Interviewer: One histidine stands out on this target surface, near the start of a helix, between a proline and an isoleucine. What surrounds it, and what does an antibody need to hold it? The target is a WYL domain-containing protein from Actinomycetes, and the binder is an antibody Fv.

Target sequence: MSCVEPTGDPVHRPEGFDLAESWREIADEVDRRRTPLEIQAICVPHGIGLLRMGLGDRLEVGGSTADGRIEVVIRGYNEHTLAGELAGLIEWLEVTGPPGVRDHLASIGNALVERYG

Starting heavy and light chains: VH: EVQLVESGGGLVQPGGSLRLSCAASGFTSSSYVVHWVRQAPGKGLEWVAYIYTSPGFAYYADSVKGRFTISADTSKNTAYLQMNSLRAEDTAVYYCARVSTRVNPDDTYRMYWGQGTLVTVSS VL: DIQMTQSPSSLSASVGDRVTITCRASQSSDYNVAWYQQKPGKAPKLLIYSDSRLQSGVPSRFSGSRSGTDFTLTISSLQPEDFATYYCQQIGENSGTFGQGTKVEIK

Modelled complex:
Amino acid sequence: MSCVEPTGDPVHRPEGFDLAESWREIADEVDRRRTPLEIQAICVPHGIGLLRMGLGDRLEVGGSTADGRIEVVIRGYNEHTLAGELAGLIEWLEVTGPPGVRDHLASIGNALVERYG
Amino acid sequence: EVQLVESGGGLVQPGGSLRLSCAASGFTSSSYVVHWVRQAPGKGLEWVAYIYTSPGFAYYADSVKGRFTISADTSKNTAYLQMNSLRAEDTAVYYCARVSTRVNPDDTYRMYWGQGTLVTVSS
Amino acid sequence: DIQMTQSPSSLSASVGDRVTITCRASQSSDYNVAWYQQKPGKAPKLLIYSDSRLQSGVPSRFSGSRSGTDFTLTISSLQPEDFATYYCQQIGENSGTFGQGTKVEIK
């Protein structure tokens, strides 16, 4: 459920948005406009709960593959910020498309190796 | 032809160790998932572990965490299950499973299983 | 944790019968279910994944469906080679959970 938006007040957070049905519809629309980028990925089963905790409603869980991984769609603000979020999920998640986020992830990986390797 | 062959099972005392192997032939992908699933005599299936070979992350059932280690050597097309601190309840037939994409163009993939290898943990 | 309760534990049926096996998840989730067939002394065989997708090479008399927390495997016209034990597995956190199995015996 949701609350009146966000005006600098953190109340519309986590799931504790707890308002009437019309507020839910408004909050959903605001979230979509703020996170217009969609990417496709496959997630190992052990990662689904972690992804849900970190991504909330930006995560859409679809079907599974024959080898038991799970197809997901993830929404984000743009390629740069989303890649930053997803880099920490490498243990559980493989981005399958589109290529822009994959390219940013590769750049993050190269930079991490250069700085800390 | 596509084939998975488990080996390394046998009789071992509680507290002992065994290393199972799952040798694959006929598969062409270097990035894949290998599962270990076990079945105690007369019982149902129980998932044990899987490894996502690139970049090599592994995941375990709670009942085996800290005692079992799954690994893969993709250059030998072989996965392993190192079993330490074995207990009587680990007695089971151990199967490995993997998806193949080597079949003709009208088949996209198929899951293959090995024949299983028996592990008996008994005094 | 999600438990999968499979029913019935066994059943007897005749060739040609429609057979239905159900798995119920202990909690609602977005996770999918796979169905496996196992004959005595053999490794399991994947029949259905992602609730309702047939694995390559599996006869079309097998089908899977979902309604809420209930997942169903149906064999539309039982054949002699379908005598086996069937398992569901919910694919989710902690590697997925298998049901207890359903043994299908021919009358």
């Amino acid at each position: 459920m949701s609350c009146v938006e966000p005006t600098g007040d953190p109340v519309h957070r986590p799931e504790g948005f707890d308002l009437a049905e019309s507020w839910r519809e408004i909050a959903d629309e605001v979230d979509r406009r703020r996170t217009p980028l969609e990417i496709q990925a496959i997630c190992v089963p052990h990662g689904i709960g972690l992804l849900r905790m970190g991504l909330g409603d930006r995560l859409e869980v679809g079907g599974s593959t024959a080898d038991g991984r799970i197809e997901v769609v993830i929404r984000g603000y743009n390629e740069h910020t989303l890649a930053g979020e997803l880099a920490g999920l490498i243990e559980w998640l493989e981005v399958t498309g589109p290529p822009g986020v994959r390219d940013h992830l590769a750049s993050i990986g190269n930079a991490l190796v250069e700085r800390y390797g | 032809e596509v084939q998975l062959v488990e080996s390394g099972g046998g009789l071992v005392q509680p507290g002992g160790s065994l290393r199972l192997s799952c040798a694959a032939s006929g598969f062409t992908s270097s990035s894949y998932v290998v599962h270990w699933v076990r079945q105690a005599p007369g019982k149902g299936l129980e998932w044990v572990a899987y490894i996502y070979t690139s970049p090599g992350f592994a995941y375990y059932a709670d009942s085996v965490k800290g005692r079992f280690t799954i690994s893969a050597d993709t250059s030998k097309n072989t996965a392993y299950l190192q079993m330490n601190s074995l207990r009587a309840e680990d007695t089971a037939v151990y199967y490995c499973a993997r998806v193949s994409t080597r079949v003709n163009p009208d088949d996209t993939y198929r899951m293959y299983w090995g024949q299983g290898t028996l592990v008996t943990v008994s005094s | 944790d999600i438990q999968m309760t499979q029913s019935p534990s066994s059943l007897s049926a005749s060739v040609g019968d429609r057979v239905t096996i159900t798995c119920r998840a202990s909690q609602s989730s977005d996770y999918n279910v796979a169905w496996y067939q196992q004959k005595p002394g053999k490794a399991p065989k994947l029949l259905i994944y992602s609730d309702s997708r047939l694995q390559s090479g599996v006869p079309s008399r097998f089908s899977g469906s979902r309604s809420g927390t209930d997942f169903t495997l149906t064999i539309s016209s039982l054949q002699p080679e379908d005598f086996a034990t069937y398992y569901c597995q919910q694919i989710g956190e902690n590697s997925g959970t298998f049901g207890q199995g359903t043994k299908v015996e021919i009358k």

Designer: That histidine is H46. Around it lie P45, I48 and R52, the nearby W92, and a strand and loop running from V61 to E71. In the starting model, heavy-chain W47, Y50 and Y59 gather on H46, light-chain D30 forms a salt bridge with target R52, and heavy-chain H35 hydrogen-bonds to the backbone of D67. Residues are numbered sequentially along each chain. Nothing here is measured in a lab: the structures are computed, and each effect is called from how a structure prediction model scores the interface.

Interviewer: The first trial makes two substitutions in the third heavy-chain loop, Y109T and M111L. What happens?

Designer: Computed binding goes up, and both become part of the parent. Y109 packs against target A66, while T109 only grazes it; L111 loses the slight contact M111 has there. Nearby, heavy-chain T101 now packs on D67. The contacts don't fully explain the gain, but this edge may simply not need a large ring.

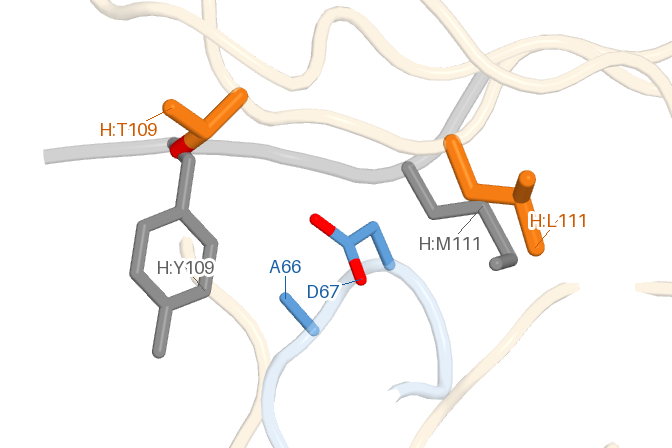
Heavy-chain Y109T and M111L near target A66 and D67, with old side chains gray, new ones orange and target residues blue. Dashes in these pictures mark polar contacts in a single prediction; some don't hold up in repeat predictions, and the text doesn't count them.

Interviewer: Next come heavy-chain F57K, in the second loop, and light-chain D30F, in the first.

Designer: This pair ranks far lower, so the parent stays. F57 packs on target I90 and E91, and D30 pairs with R52 while touching V61. The model finds no reliable pose for the variant, so its new contacts can't be read. A likely factor is that phenylalanine has no charge to offer R52.

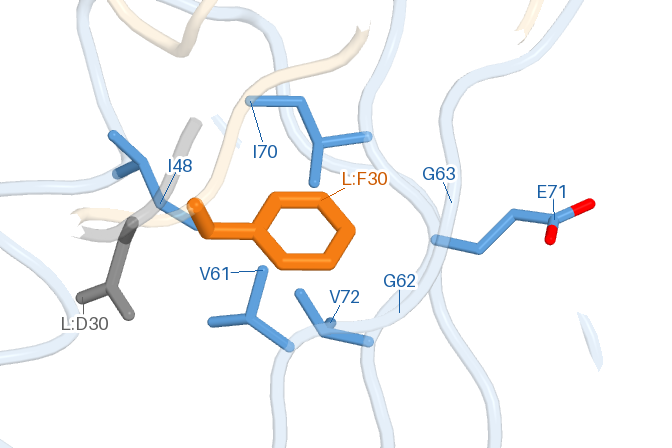
Light-chain D30F laid onto the earlier pose, near target V61, I70 and E71.

Interviewer: The following trial combines heavy-chain T101F with light-chain E93V and S95N, both in the third light-chain loop.

Designer: Computed binding goes down sharply, and none is kept. In the parent, T101 packs on target D67 and R69, while E93 and S95 only skim the area around P45. Again no dependable pose emerges. Phenylalanine is a bulky, nonpolar replacement beside two charged residues, which may be part of the problem.

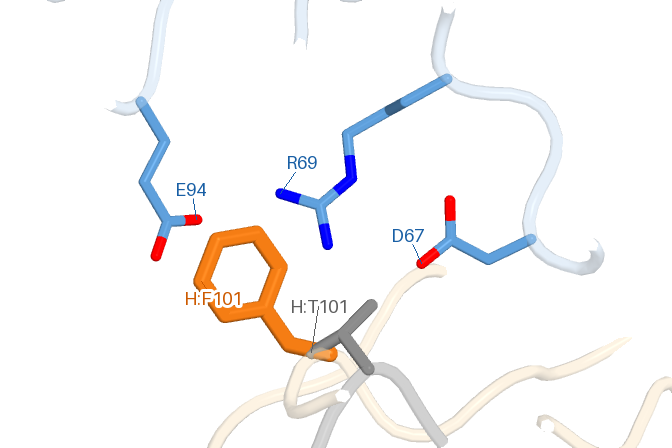
Heavy-chain T101F laid onto the earlier pose, beside target D67, R69 and E94.

Interviewer: What about heavy-chain Y59R with light-chain I91G?

Designer: Far lower again; the parent is unchanged. Y59 packs on target V44 and H46 and hydrogen-bonds to the backbone of E91, while I91 packs on P45 and G68. The variant's pose is too uncertain to read. Glycine has no side chain to replace isoleucine's packing, though the trial can't separate that from the arginine's effect.

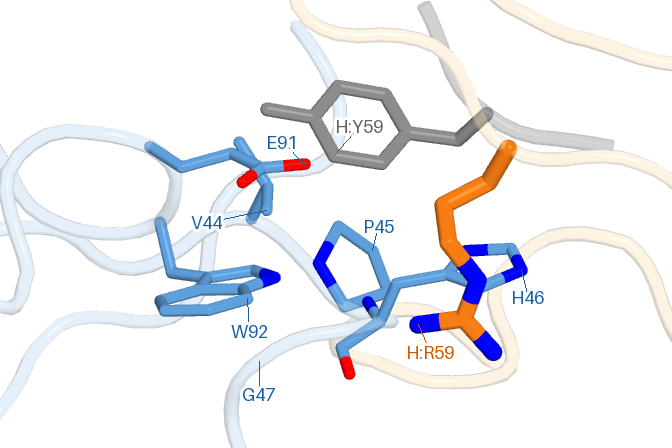
Heavy-chain Y59R laid onto the earlier pose, around target V44, H46 and W92.

Interviewer: Heavy-chain Y50E and T101K are then tried with light-chain D30G.

Designer: The trio ranks lower, and the parent holds. E50 keeps a hydrogen bond to target H46 but loses Y50's packing on P45 and H46. K101 only brushes E94, and G30 touches nothing steadily. The pose also shifts, bringing heavy-chain P55 onto E91. Losing the negative charge opposite R52 plausibly contributes.

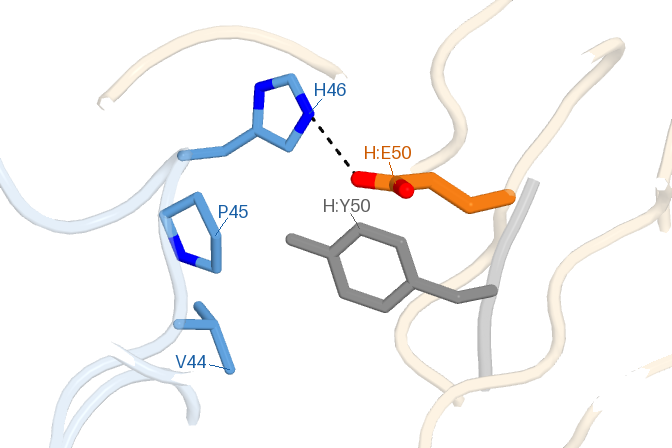
Heavy-chain Y50E beside target V44, P45 and H46.

Interviewer: Now heavy-chain Y52T, with light-chain G96Y.

Designer: Computed binding goes up, and both substitutions join the parent. T52 gives up Y52's packing on target V44 and R69 and its hydrogen bond to the backbone of D67. Y96, however, packs on P45 and G68 and hydrogen-bonds to G68's backbone, and heavy-chain H35 regains its bond to D67's backbone. Tyrosine probably helps by supplying a ring and a polar group where glycine has neither.

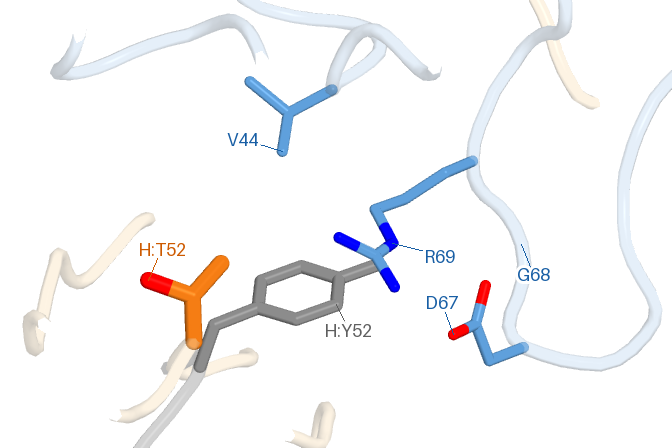
Heavy-chain Y52T near target V44, D67, G68 and R69.

Interviewer: Heavy-chain R102Y and light-chain N32Y follow. Does a larger residue at position 32 matter?

Designer: Hardly: the ranking is about level, so neither is adopted. Y32 keeps N32's packing on target G63 and S64 and adds V61 and I70, plus a hydrogen bond to G63's backbone. Y102 loses a faint touch on E94. Elsewhere, light-chain N94 drops its backbone pairing with P45, so gains and losses may cancel.

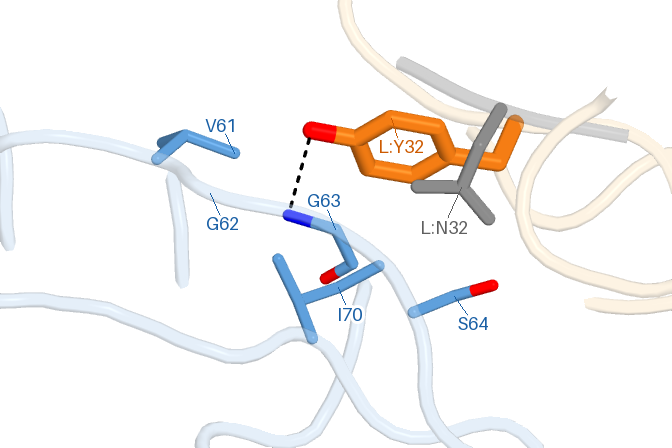
Light-chain N32Y against target V61, G63, S64 and I70.

Interviewer: The next trial has heavy-chain Y59K and T109W, plus light-chain E93W.

Designer: It ranks far lower and is set aside. In the parent, Y59 packs on target V44, H46 and W92, T109 skims A66, and E93 sits on I48 and G49. The variant has no pose worth trusting. Two tryptophans are much bulkier than the threonine and glutamate they replace, so crowding is possible.

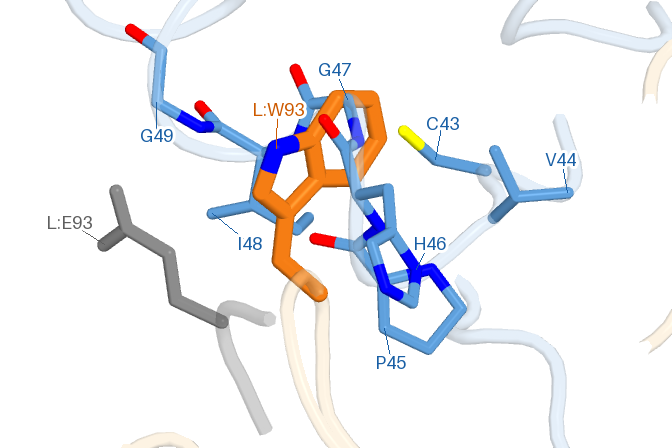
Light-chain E93W laid onto the earlier pose, near target H46, I48 and G49.

Interviewer: Position 59 returns as heavy-chain Y59V, paired with light-chain G92Q.

Designer: A steep fall in computed binding, so the parent remains. V59 still packs on target H46 but loses V44, W92 and the hydrogen bond to E91's backbone. Q92 merely skims P45, much as G92 does. Valine is smaller than tyrosine and its side chain can't hydrogen-bond, which fits the loss without proving its cause.

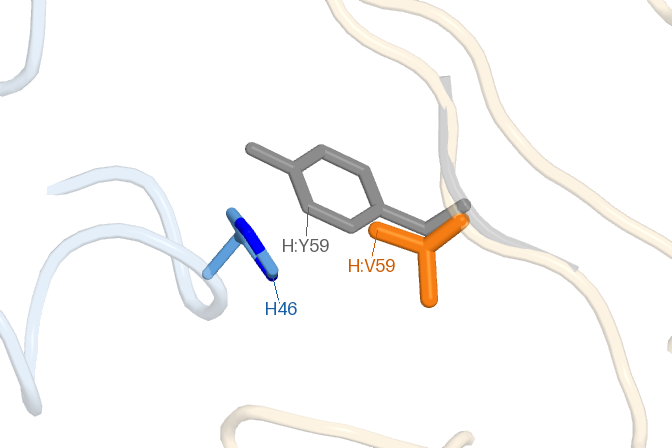
Heavy-chain Y59V beside target H46, with the old binder laid onto the new pose.

Interviewer: Two light-chain substitutions come next: R53F in the second loop and G92A in the third.

Designer: Together they rank far lower, and neither goes forward. R53 forms a salt bridge with target E71; F53 has no steady contact. A92 loses even the faint touches of G92. The pose shifts, and light-chain N94 lets go of P45 and H46. Removing the charge opposite E71 is a reasonable suspect.

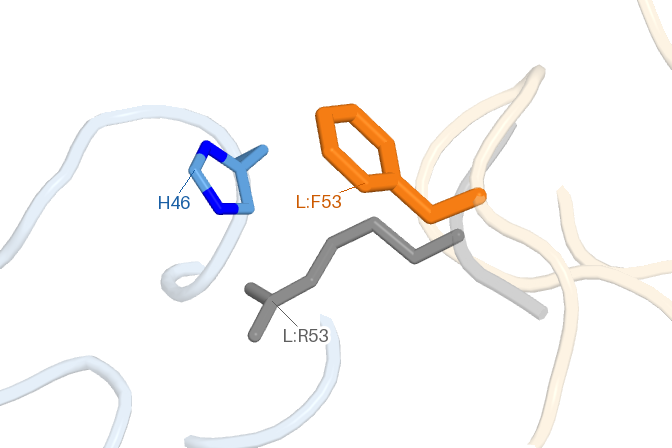
Light-chain R53F, with the old binder laid onto the new pose and target H46 drawn.

Interviewer: Then heavy-chain G56S, F57L and S100P are made together.

Designer: This trio ranks higher and becomes the parent. L57 moves from target I90 and E91 to pack on W92, S56 lightly touches E91, and P100 makes no steady contact. Heavy-chain Y59 trades its bond to E91's backbone for one to W92. Leucine keeps position 57 nonpolar, which may suit W92, but the three effects can't be separated.

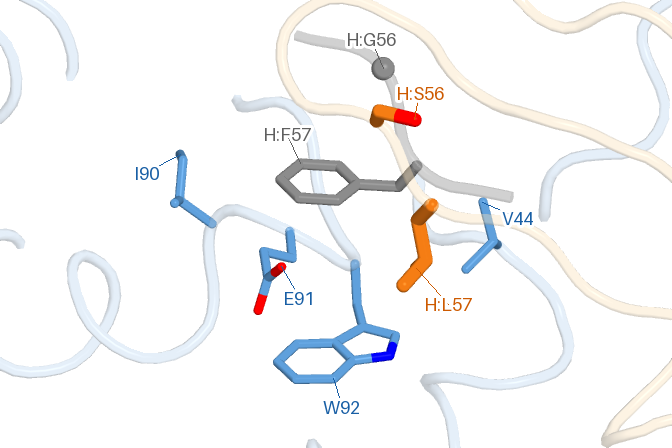
Heavy-chain G56S and F57L near target I90, E91 and W92.

Interviewer: Heavy-chain T109D is joined by light-chain N94D and Y96R.

Designer: Computed binding goes far down, leaving the parent in place. D109 still only grazes target A66. D94 loses N94's backbone pairing with P45 and its packing on H46. R96 bonds to the backbone of D67 but gives up Y96's packing on P45, H46 and G68, perhaps because arginine lacks the aromatic ring. The pose shifts too.

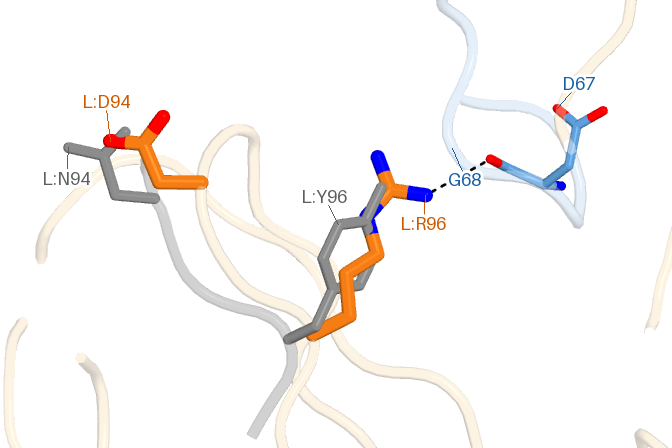
Light-chain N94D and Y96R near target D67 and G68, with the old binder laid onto the new pose.

Interviewer: How do heavy-chain Y59I and light-chain E93M fare?

Designer: They rank lower, and the parent carries on. I59 stays on target H46 but loses the hydrogen bond to W92. M93 pairs with H46 through its backbone, yet E93's salt bridge with R52 disappears, as expected when a charged side chain becomes neutral. Heavy-chain Y50 also loses its contacts with P45 and H46.

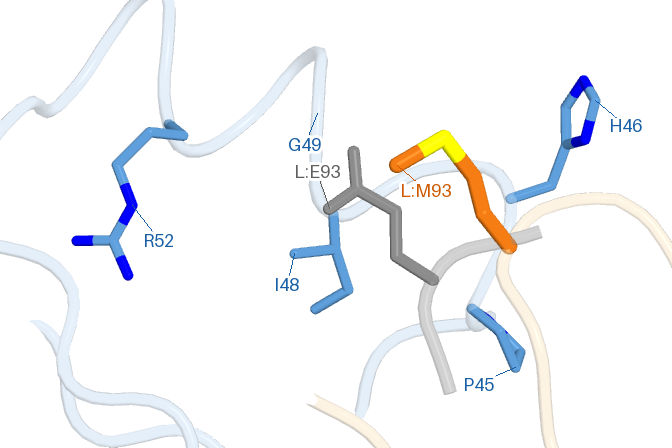
Light-chain E93M near target H46, I48 and R52.

Interviewer: Heavy-chain V99L is then combined with light-chain Y49F and R53F.

Designer: Much lower, and nothing is retained. V99 packs on target A66 and D67, Y49 on T65 and A66, and R53 pairs with E71. No reliable pose appears for the variant. The lost charge at position 53 is the plainest chemical change, though the other two may contribute.

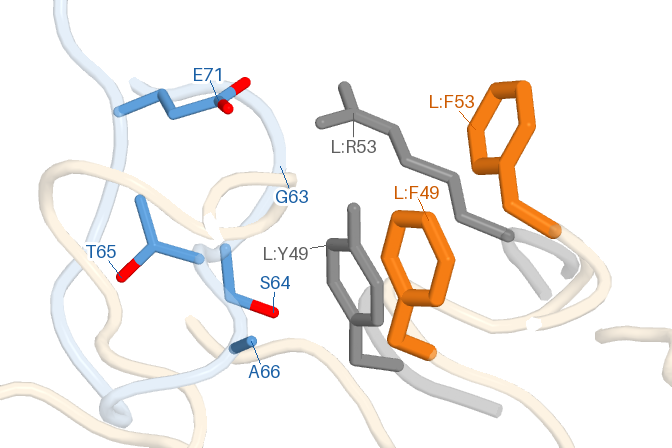
Light-chain Y49F and R53F laid onto the earlier pose, near target T65, A66 and E71.

Interviewer: Heavy-chain Y59W and light-chain E93Q make the next pair.

Designer: No real change in rank, so the parent is kept. W59 packs on target H46 and hydrogen-bonds to it, in place of Y59's bond to W92. Q93 forms a backbone hydrogen bond to H46 but loses the salt bridge with R52, and light-chain D30 loses its own. Tryptophan's aromatic ring may help offset those losses.

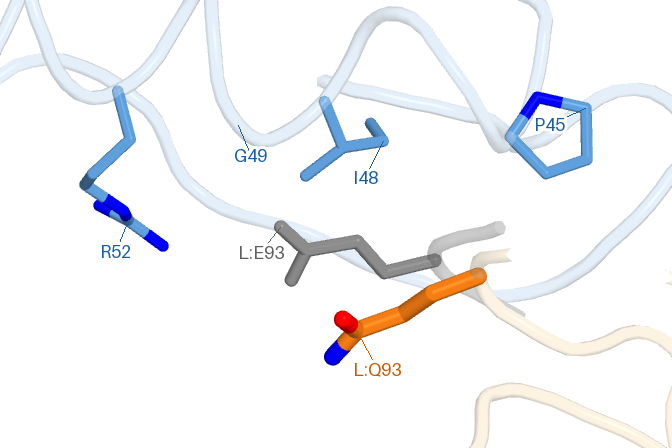
Light-chain E93Q near target P45, I48 and R52.

Interviewer: Heavy-chain T109Y, restoring the original tyrosine, comes with light-chain N32T.

Designer: The pair ranks far lower and is dropped. Y109 only skims target A66, as T109 does. T32 still packs on G63 and S64, but bonds to S64 rather than to the backbone of G62. Light-chain N94 also loses its backbone pairing with P45. These modest changes don't explain so large a fall.

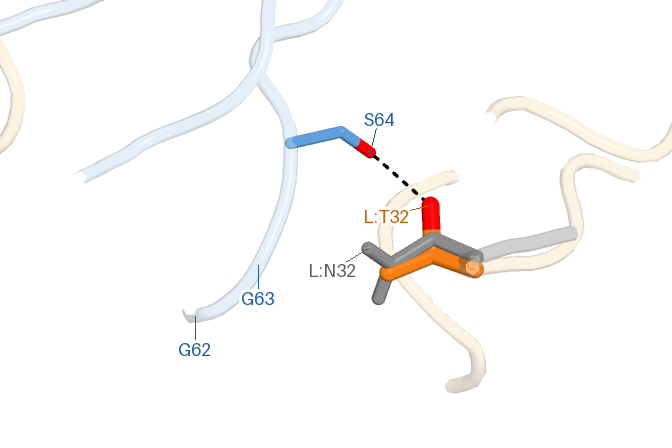
Light-chain N32T beside target G62, G63 and S64.

Interviewer: And heavy-chain P55H, Y59M and V99A?

Designer: Computed binding goes down, so the parent stands. H55 keeps target E91 and adds I90. M59 holds H46 but loses the bond to W92, and A99 keeps D67 but not A66. The salt bridge from light-chain D30 to R52 also goes. Methionine has neither tyrosine's ring nor its hydroxyl, a plausible part of the decline.

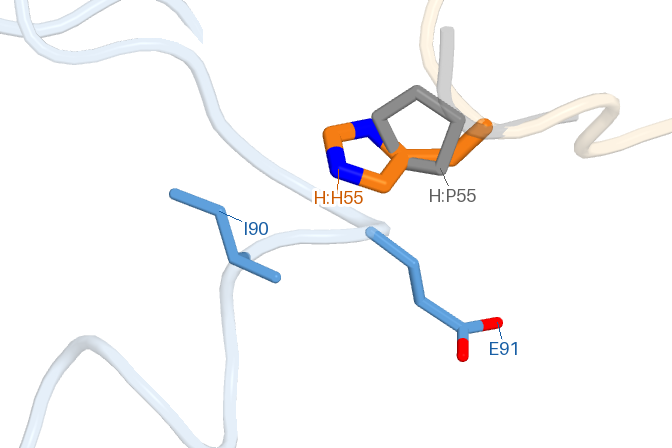
Heavy-chain P55H against target I90 and E91.

Interviewer: Which design ends up on top?

Designer: The parent that emerges from the G56S, F57L and S100P trial. It also carries heavy-chain Y109T, M111L and Y52T and light-chain G96Y, and it ranks far higher than the start.

Final heavy and light chains: VH: EVQLVESGGGLVQPGGSLRLSCAASGFTSSSYVVHWVRQAPGKGLEWVAYITTSPSLAYYADSVKGRFTISADTSKNTAYLQMNSLRAEDTAVYYCARVPTRVNPDDTTRLYWGQGTLVTVSS VL: DIQMTQSPSSLSASVGDRVTITCRASQSSDYNVAWYQQKPGKAPKLLIYSDSRLQSGVPSRFSGSRSGTDFTLTISSLQPEDFATYYCQQIGENSYTFGQGTKVEIK

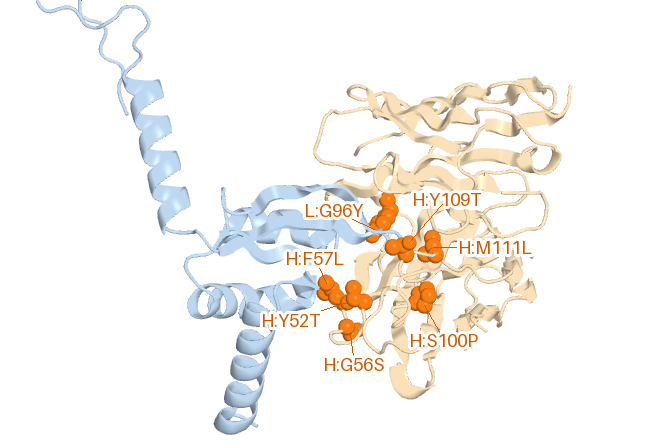
The whole final complex, target pale blue and binder pale orange, with the side chains that differ from the start as orange spheres.

Interviewer: So what does this target want from a binder?

Designer: Around H46 and W92, the predictions favor an aromatic residue at heavy-chain 59: tyrosine leads, tryptophan holds level, and every trial with arginine, lysine, valine, isoleucine or methionine falls. Heavy-chain Y50 adds packing on P45 and H46, and position 57 seems to suit a nonpolar side chain.

Charge matters on the light chain. An acid at 30 faces R52, and a base at 53 faces E71; every trial that removes either drops. E93 also pairs with R52, but glutamine there is tolerated in one pairing.

Near G68, light-chain Y96 offers both packing and a hydrogen bond, while I91 adds nonpolar contact. Beside D67 and A66, the predictions favor keeping heavy-chain V99, and threonine at 101 and 109; bulky or charged replacements there all come with losses. Light-chain G92 is also best left alone, though its contacts don't say why. Most of these substitutions are tested in combination, so each lesson is a lead, not a proven cause.